Target, a DUF493 domain-containing protein from Bacteroidia: MEQEKYNKLRYQLMESFSWPSLYMFKFIIPNSDEKVNAIKALFPSETQFSYKTSKDLKFIGITVKKTMESADAVIDIYIKAQSIEGVMML

Starting nanobody binder (both chains numbered sequentially): QVQLVESGGGSVQAGGSLRLSCAASGYTSSTLILAWFRQAPGKGDERVAVINGYFGLTNYADSVKGRFTISQDNAKNTVYLQMNSLKPEDTALYYCASFKEGPDDDWEENWGQGTQVTVSS

The predicted pose of the binder on its target:
């Protein structure tokens, strides 16, 4: 695992939040049911998702608000999401 | 409003290198993600590389890993795509895009006009 490349993110999460904390994930992905399902699979089945499609219909934004236990828990989600082709994380 | 201007495209022989630039202006203190996309004839858009300088993260399409490098010069508000070991299949219109976090579930996206890259065998 390449923990060093997430060090900047980890320090920023530790500076910005007192953990546990409500955290907002925003993903922008190609508009594909497969990729939407891949994002949803990163979270518990009862997680509420907000969706917004870009004007040209090429992208879908997925927003998740979830209480996260630690900065590393957030980073674990980002690591898994990085494997989804075309994902962009805000 | 973010404005993006690409440069550095051109024609090159296979195996050659090019460096694309994307100059961003109108940027505020908000988080901004910059990505390079390409559109080859008869194909849809492909996200080639993305940089999130706030998180310190980069990612690449499998087709360019090890050959292309995205980087950022914060002093110049410019993002680069270094393209090495170019192949004819890299021929495409390359354009940059910015993605900016908005309130709630919103985001802003802005697109450049593109710069043509042609790789001949």
């Amino acid at each position: 695992m390449e923990q060093e490349k997430y060090n900047k993110l980890r320090y920023q999460l530790m500076e910005s939040f007192s953990w546990p904390s409500l955290y907002m994930f925003k993903f922008i992905i190609p508009n594909s049911d497969e990729k939407v399902n891949a994002i949803k699979a990163l979270f518990p089945s009862e997680t509420q998702f907000s969706y917004k499609t870009s004007k040209d219909l090429k992208f879908i934004g997925i927003t998740v608000k979830k209480t996260m236990e630690s900065a590393d828990a957030v980073i674990d989600i980002y690591i898994k999401a990085q494997s989804i082709e075309g994902v962009m994380m805000l | 409003q973010v404005q993006l201007v690409e440069s550095g495209g051109g024609s090159v022989q296979a195996g050659g290198s090019l460096r694309l630039s994307c100059a961003a202006s109108g940027y505020t203190s908000s988080t901004l993600i910059l990505a390079w996309f390409r559109q080859a004839p008869g194909k849809g858009d492909e996200r080639v590389a993305v940089i999130n300088g706030y998180f310190g993260l980069t990612n690449y399409a499998d087709s360019v890993k090890g050959r292309f490098t995205i980087s950022q010069d914060n002093a110049k508000n410019t993002v680069y795509l270094q393209m090495n070991s170019l192949k004819p299949e890299d021929t495409a219109l390359y354009y940059c895009a910015s993605f900016k976090e908005g309130p709630d579930d919103d985001w802003e996206e802005n697109w450049g006009q593109g710069t043509q890259v042609t790789v001949s065998s």

All structures and binding effects described here were computed, not measured.

## Mutant 1

With L57->D in CDR2 and W107->Q in CDR3, predicted binding was far weaker. Binder L57 had rested on target Y6, and W107 on target I28, K52, S54 and G61. The mutant could not be placed reliably; losing two hydrophobic side chains was a plausible cause.

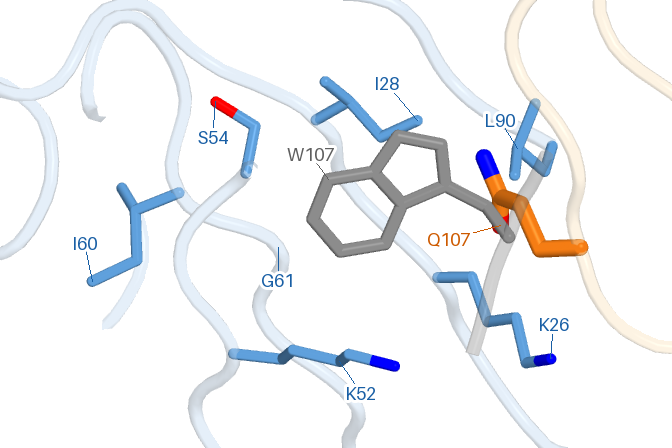
W107->Q overlaid on the earlier pose near target I28, K52, S54 and G61, with the old side chain gray, the new orange and target residues blue. These views use one predicted model apiece and draw its polar contacts as dashes; only those that persist from model to model count as bonds in the text.

## Mutant 2

The replacements I33->L (CDR1), N59->F (CDR2) and F99->Q (CDR3) were expected to reduce affinity sharply. Binder I33 had touched target L90, N59 had hydrogen-bonded to target Q82, and F99 had covered target I28 and M88. No dependable pose emerged. Phenylalanine cannot make asparagine's hydrogen bonds and glutamine suits a greasy patch poorly, but neither effect was isolated.

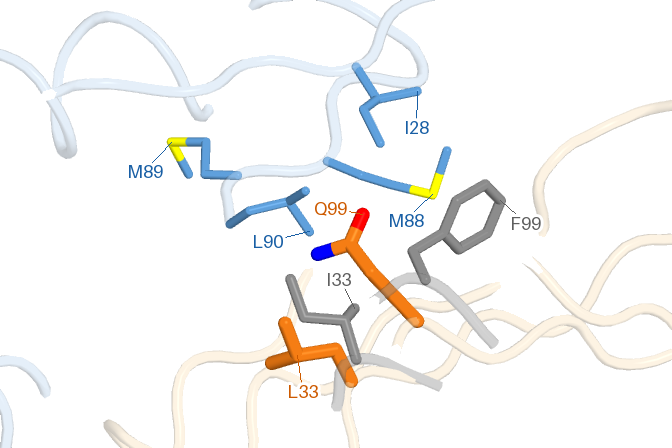
F99->Q and I33->L overlaid on the earlier pose, with target I28, M88 and L90.

## Mutant 3

Combining I33->V (CDR1) with D104->E (CDR3) made the modelled interaction stronger. The smaller valine still reached target L90, and glutamate kept the backbone hydrogen bond to target K26, while binder G53 lost one to target K8. These contacts did not explain the gain. The pair became part of the working design.

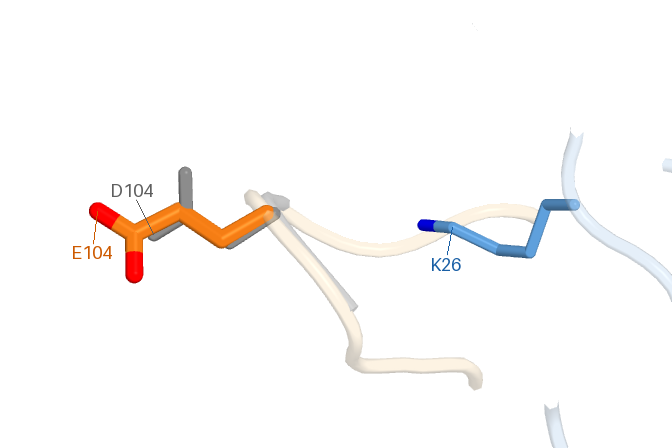
D104->E beside target K26.

## Mutant 4

Predicted binding was much weaker with N52->Q in CDR2 plus E101->Q and E104->I in CDR3. Binder Q52 lacked asparagine's hydrogen bond to the target M89 backbone. Q101 lay against target M24 and K26 without glutamate's salt bridge to K26, while I104 kept its backbone bond. Binder Y54 also lost a hydrogen bond to target Q12. The lost polar contacts may together have mattered.

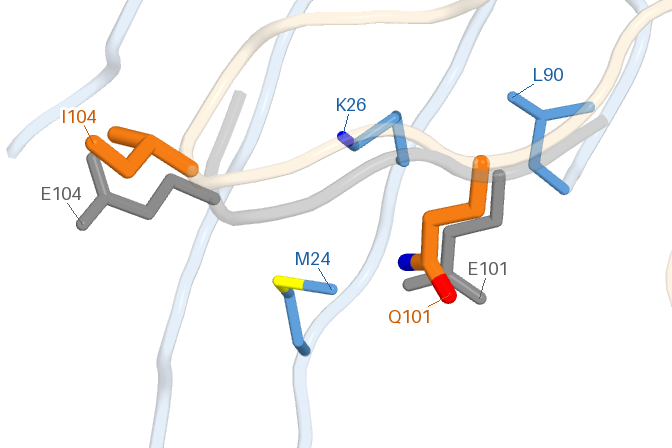
E101->Q and E104->I near target M24, K26 and L90.

## Mutant 5

F55->S in CDR2 was expected to enhance affinity. Phenylalanine had leaned on L9 and Q12 of a target helix; serine touched only L9. Neighboring binder Y54 gained packing on target Q12 and a backbone hydrogen bond to K8, although binder G102 lost its bond to target K26. CDR2 may have settled better against the helix. The working design took on S55.

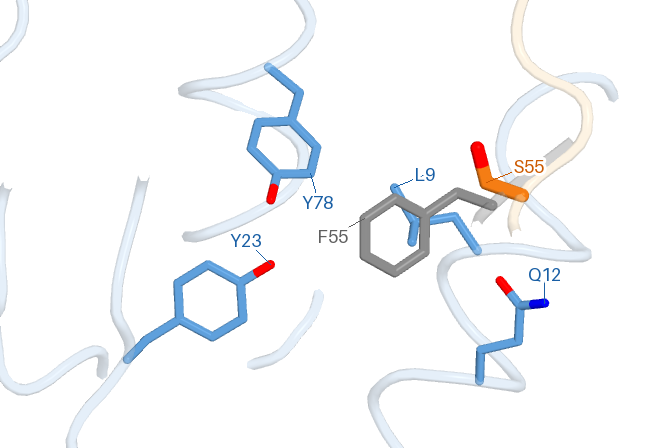
F55->S with target L9, Q12, Y23 and Y78.

## Mutant 6

L57->I in CDR2 left predicted binding essentially unchanged. Leucine had contacted target K5 and Y6, whereas isoleucine contacted Y6 and L9. Either hydrophobic shape seemed to suit this helix face, and leucine stayed.

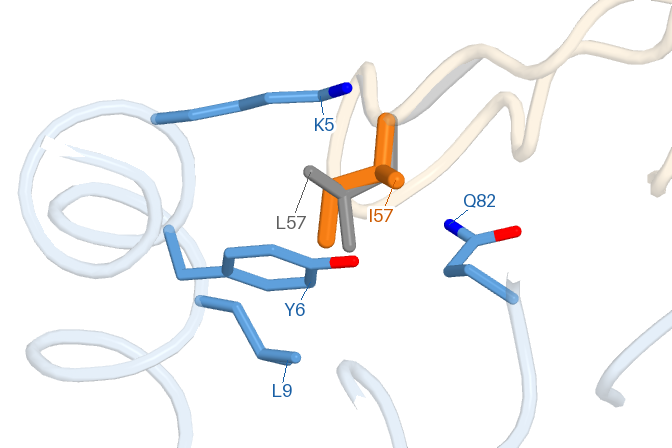
L57->I with target K5, Y6 and L9.

## Mutant 7

The modelled interaction held steady with D106->E in CDR3. The longer acid preserved the backbone hydrogen bond to target K26 and both the packing and salt bridge with target K52. The working design kept aspartate.

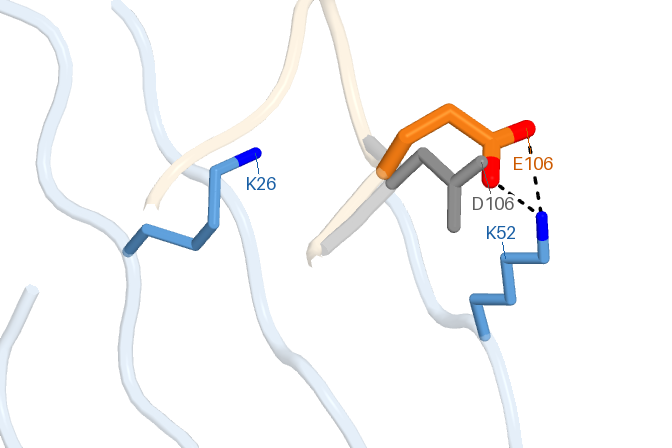
D106->E with target K26 and K52.

## Mutant 8

With Y54->R (CDR2), E101->S and G102->L (both CDR3), predicted binding was stronger. Binder R54 retained the backbone hydrogen bonds to target K8 and Q12 but not tyrosine's packing on Q12. Where E101 had lain against target M24 and K26, serine hydrogen-bonded to K26 and touched L90. Binder L102 made a backbone bond to K26, which glycine had only grazed, and binder F99 reached target L90. A better-seated CDR3 was a possible reason, though no replacement could be credited alone. All three were carried forward.

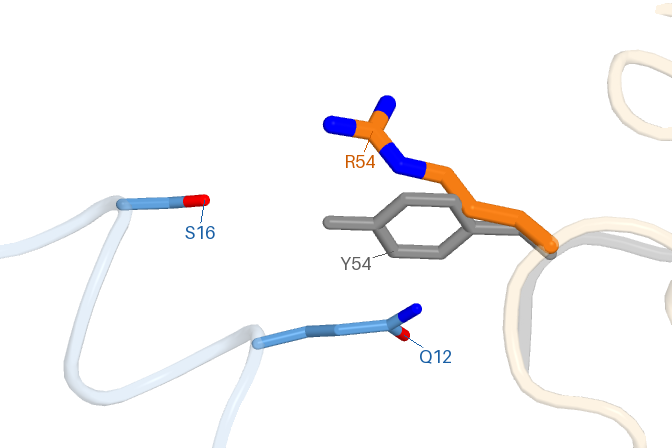
Y54->R near target Q12 and S16.

## Mutant 9

V50->I and S55->G, both in CDR2, were expected to reduce affinity. Binder I50 pressed on target G86 and M88, where valine had made little contact, and G55 traded packing on target L9 for a backbone bond to Q12. Binder R54 gained contacts with target Y23 and Y78, but framework F37 left target M88 and framework R47 lost its bond to the target V87 backbone. The larger isoleucine may have displaced that target loop.

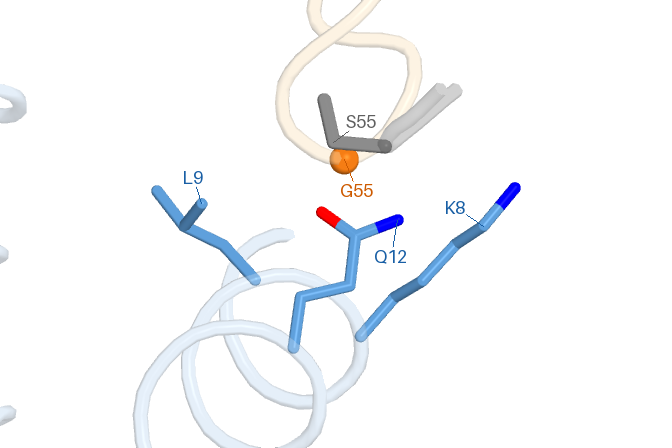
S55->G with target K8, L9 and Q12.

## Mutant 10

D106->S in CDR3 had little effect on predicted binding and was not adopted. A hydrogen bond to target K52 replaced the salt bridge, and the backbone bond to target K26 remained. The charge therefore appeared dispensable.

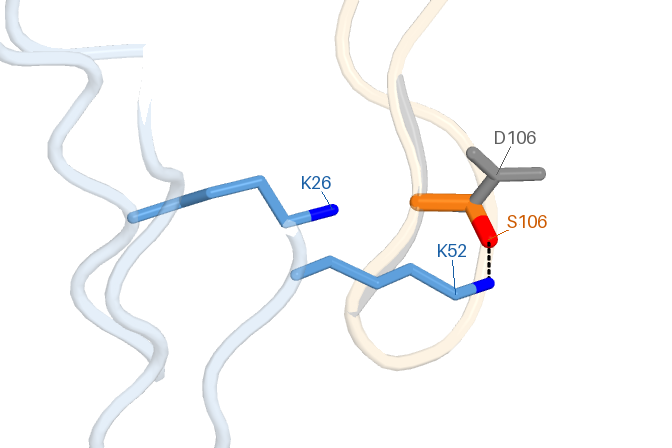
D106->S with target K26 and K52.

## Mutant 11

The modelled interaction got weaker with N52->W (CDR2) and L102->D (CDR3). Binder N52 had only brushed target M89; tryptophan bonded to its backbone and packed against target L9, Y78 and M89. Binder D102 kept the backbone bond to target K26. The contacts offered no clear reason for the decline.

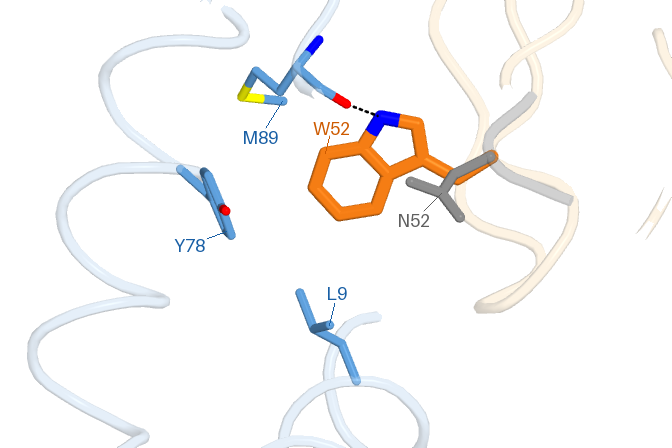
N52->W with target L9, Y78 and M89.

## Mutant 12

Two CDR3 replacements, F99->M and S101->L, gave weaker predicted binding. Binder M99 held target M88 but lost L90. L101 gave up serine's hydrogen bond to target K26 while packing on M24, K26 and L90. Binder residues 102, 104 and 106 all lost their backbone bonds to K26, and a new one from D105 apparently did not compensate.

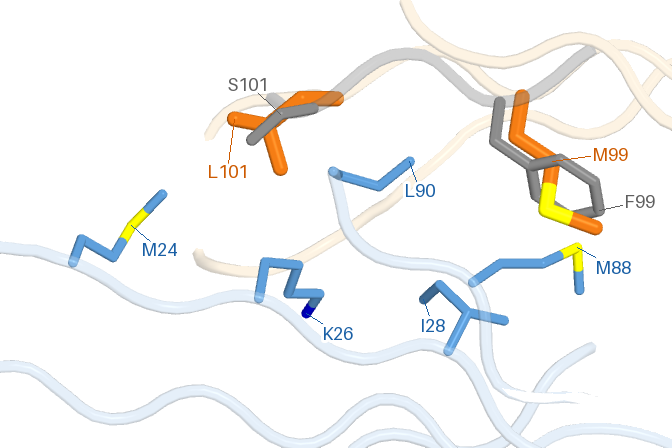
S101->L and F99->M with target M24, K26, M88 and L90.

## Mutant 13

N52->Y (CDR2) with P103->R (CDR3) was expected to leave affinity about the same. Tyrosine turned a glancing contact with target M89 into packing and a hydrogen bond to its backbone. Arginine, like proline, scarcely reached target K26. The extra contact brought no evident benefit, and neither replacement was kept.

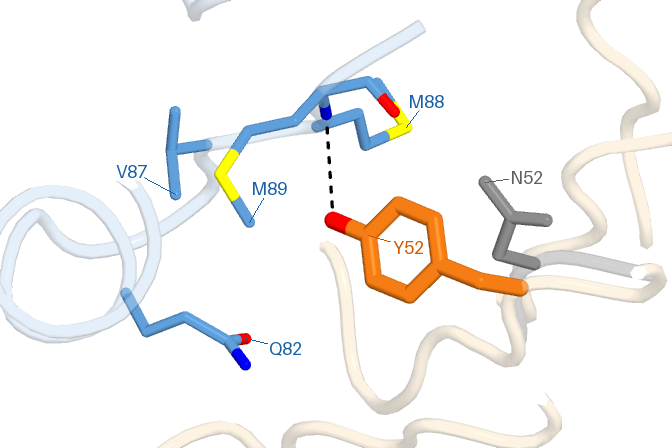
N52->Y with target Q82, V87, M88 and M89.

## Mutant 14

Predicted binding barely moved with S55->W in CDR2. Tryptophan kept serine's contact with target L9, added Y78 and hydrogen-bonded to Q12. Since a large ring was tolerated, small size alone could not explain serine's earlier advantage over phenylalanine; both tolerated residues could donate a hydrogen bond. Serine remained.

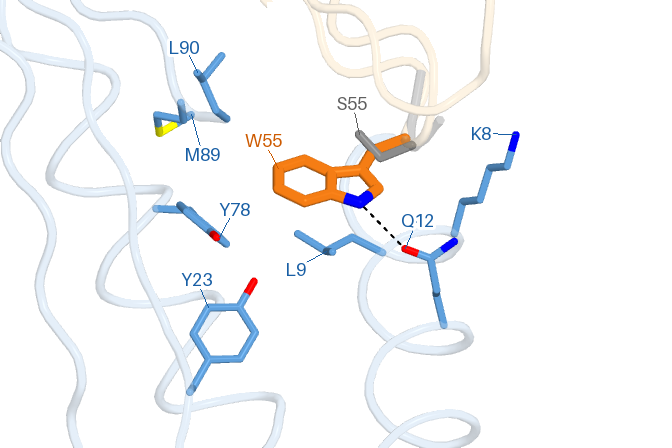
S55->W with target L9, Q12 and Y78.

## Mutant 15

R54->S (CDR2) and E104->L (CDR3) left the modelled interaction about as strong as before. Binder residue 54 kept its backbone bonds to target K8 and Q12. Binder L104 kept the one to target K26 but lost glutamate's salt bridge with K65. Both positions seemed to work mainly through the backbone, and the working design stood.

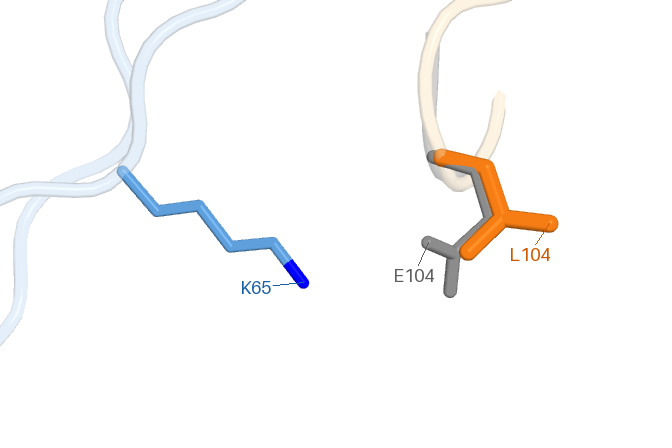
E104->L beside target K65.

## Mutant 16

On its own, W107->T in CDR3 was expected to reduce affinity. Tryptophan had spanned target I28, K52, S54, G61 and L90, while threonine only skimmed K26, I28 and L90. Binder D105 gained a salt bridge to target K52, but this apparently could not replace the ring's broad cover of the target strands.

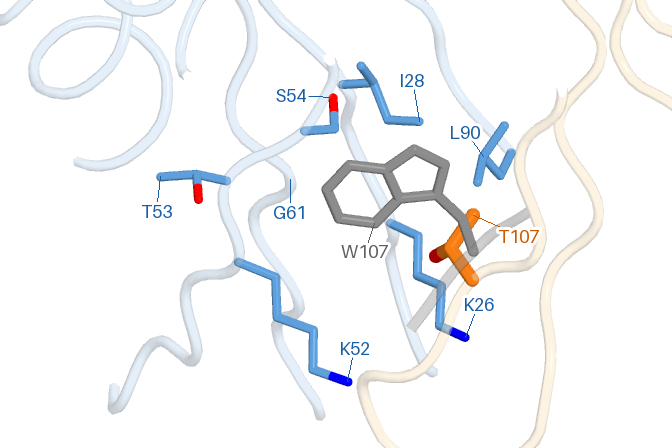
W107->T with target I28, K52, S54, G61 and L90.

## Mutant 17

Predicted binding was weaker with N52->E and S55->N in CDR2 and K100->L in CDR3. Binder residues 52 and 100 remained marginal contacts, near target M89 and L90 respectively, and N55 lost serine's packing on target L9. Binder W107 gained backbone hydrogen bonding with target K52, but binder N59 lost its packing and its bond to the backbone of target Q82. A loosened CDR2 may have been responsible.

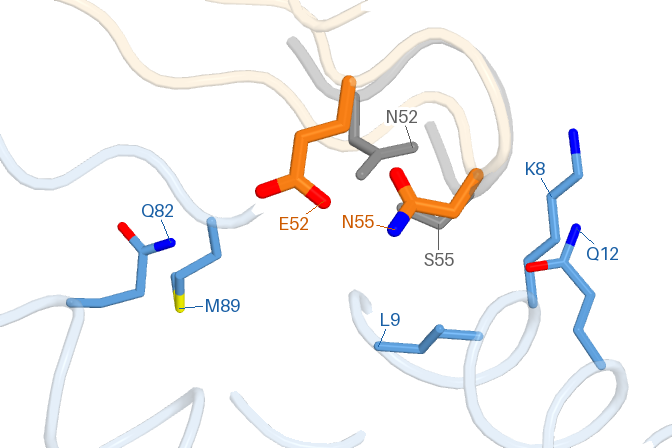
S55->N and N52->E with target L9, Q12, Q82 and M89.

## Mutant 18

L57->I (CDR2) together with E104->G (CDR3) made no appreciable difference to the modelled interaction. Isoleucine again shifted from target K5 to L9 while holding Y6. Glycine lost the salt bridge to target K65 but kept the backbone bond to K26, again suggesting that this side chain mattered little. Neither was retained.

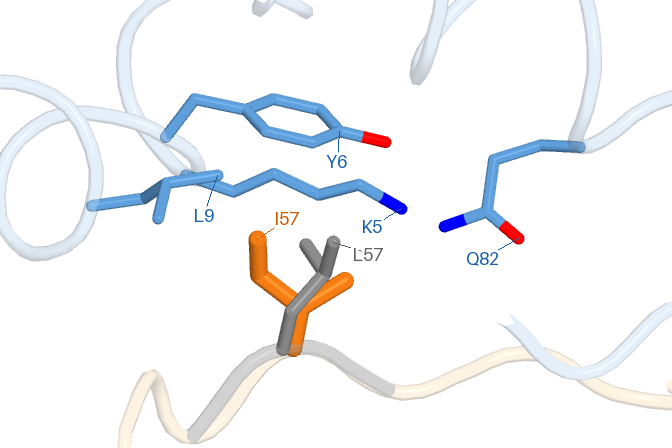
L57->I alongside target K5, Y6 and L9.

## What the predictions favored

The best design was mutant 8, carrying I33->V, Y54->R, F55->S, E101->S, G102->L and D104->E. Its predicted binding was far stronger than that of the start, with a confidently modelled interface.

Final sequence: QVQLVESGGGSVQAGGSLRLSCAASGYTSSTLVLAWFRQAPGKGDERVAVINGRSGLTNYADSVKGRFTISQDNAKNTVYLQMNSLKPEDTALYYCASFKSLPEDDWEENWGQGTQVTVSS

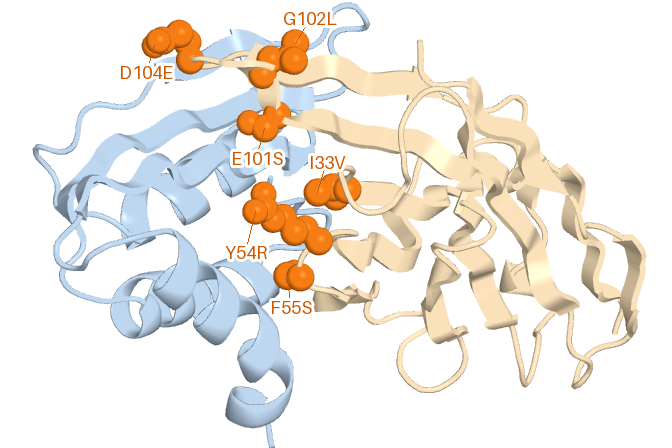
The final complex, with the target pale blue, the binder pale orange and side chains that differ from the start as orange spheres.

The predictions favored hydrophobic cover of target I28, M88 and L90. A large aromatic at binder 107 had the clearest support. F99 and V33 completed the patch, and mutants that replaced F99 fared worse, always alongside other changes. Framework F37, R47 and W111 contacted target F59 and the G86 to M88 loop but were never varied.

Target K26 was best surrounded by hydrogen bonds from the binder backbone at 102, 104 and 106 and from the small polar S101. The acids at 104 and 106 appeared optional. Against the target helices, the models favored leucine or isoleucine at binder 57, backbone bonds from 54, serine or tryptophan at 55, and N59 bonded to target Q82.

Replacements to avoid were those that shrank W107, made the hydrophobic anchors polar or disturbed the bonds to target K26 and Q82. Added bulk at binder 50, 52 or 55 made more contacts without stronger predicted binding.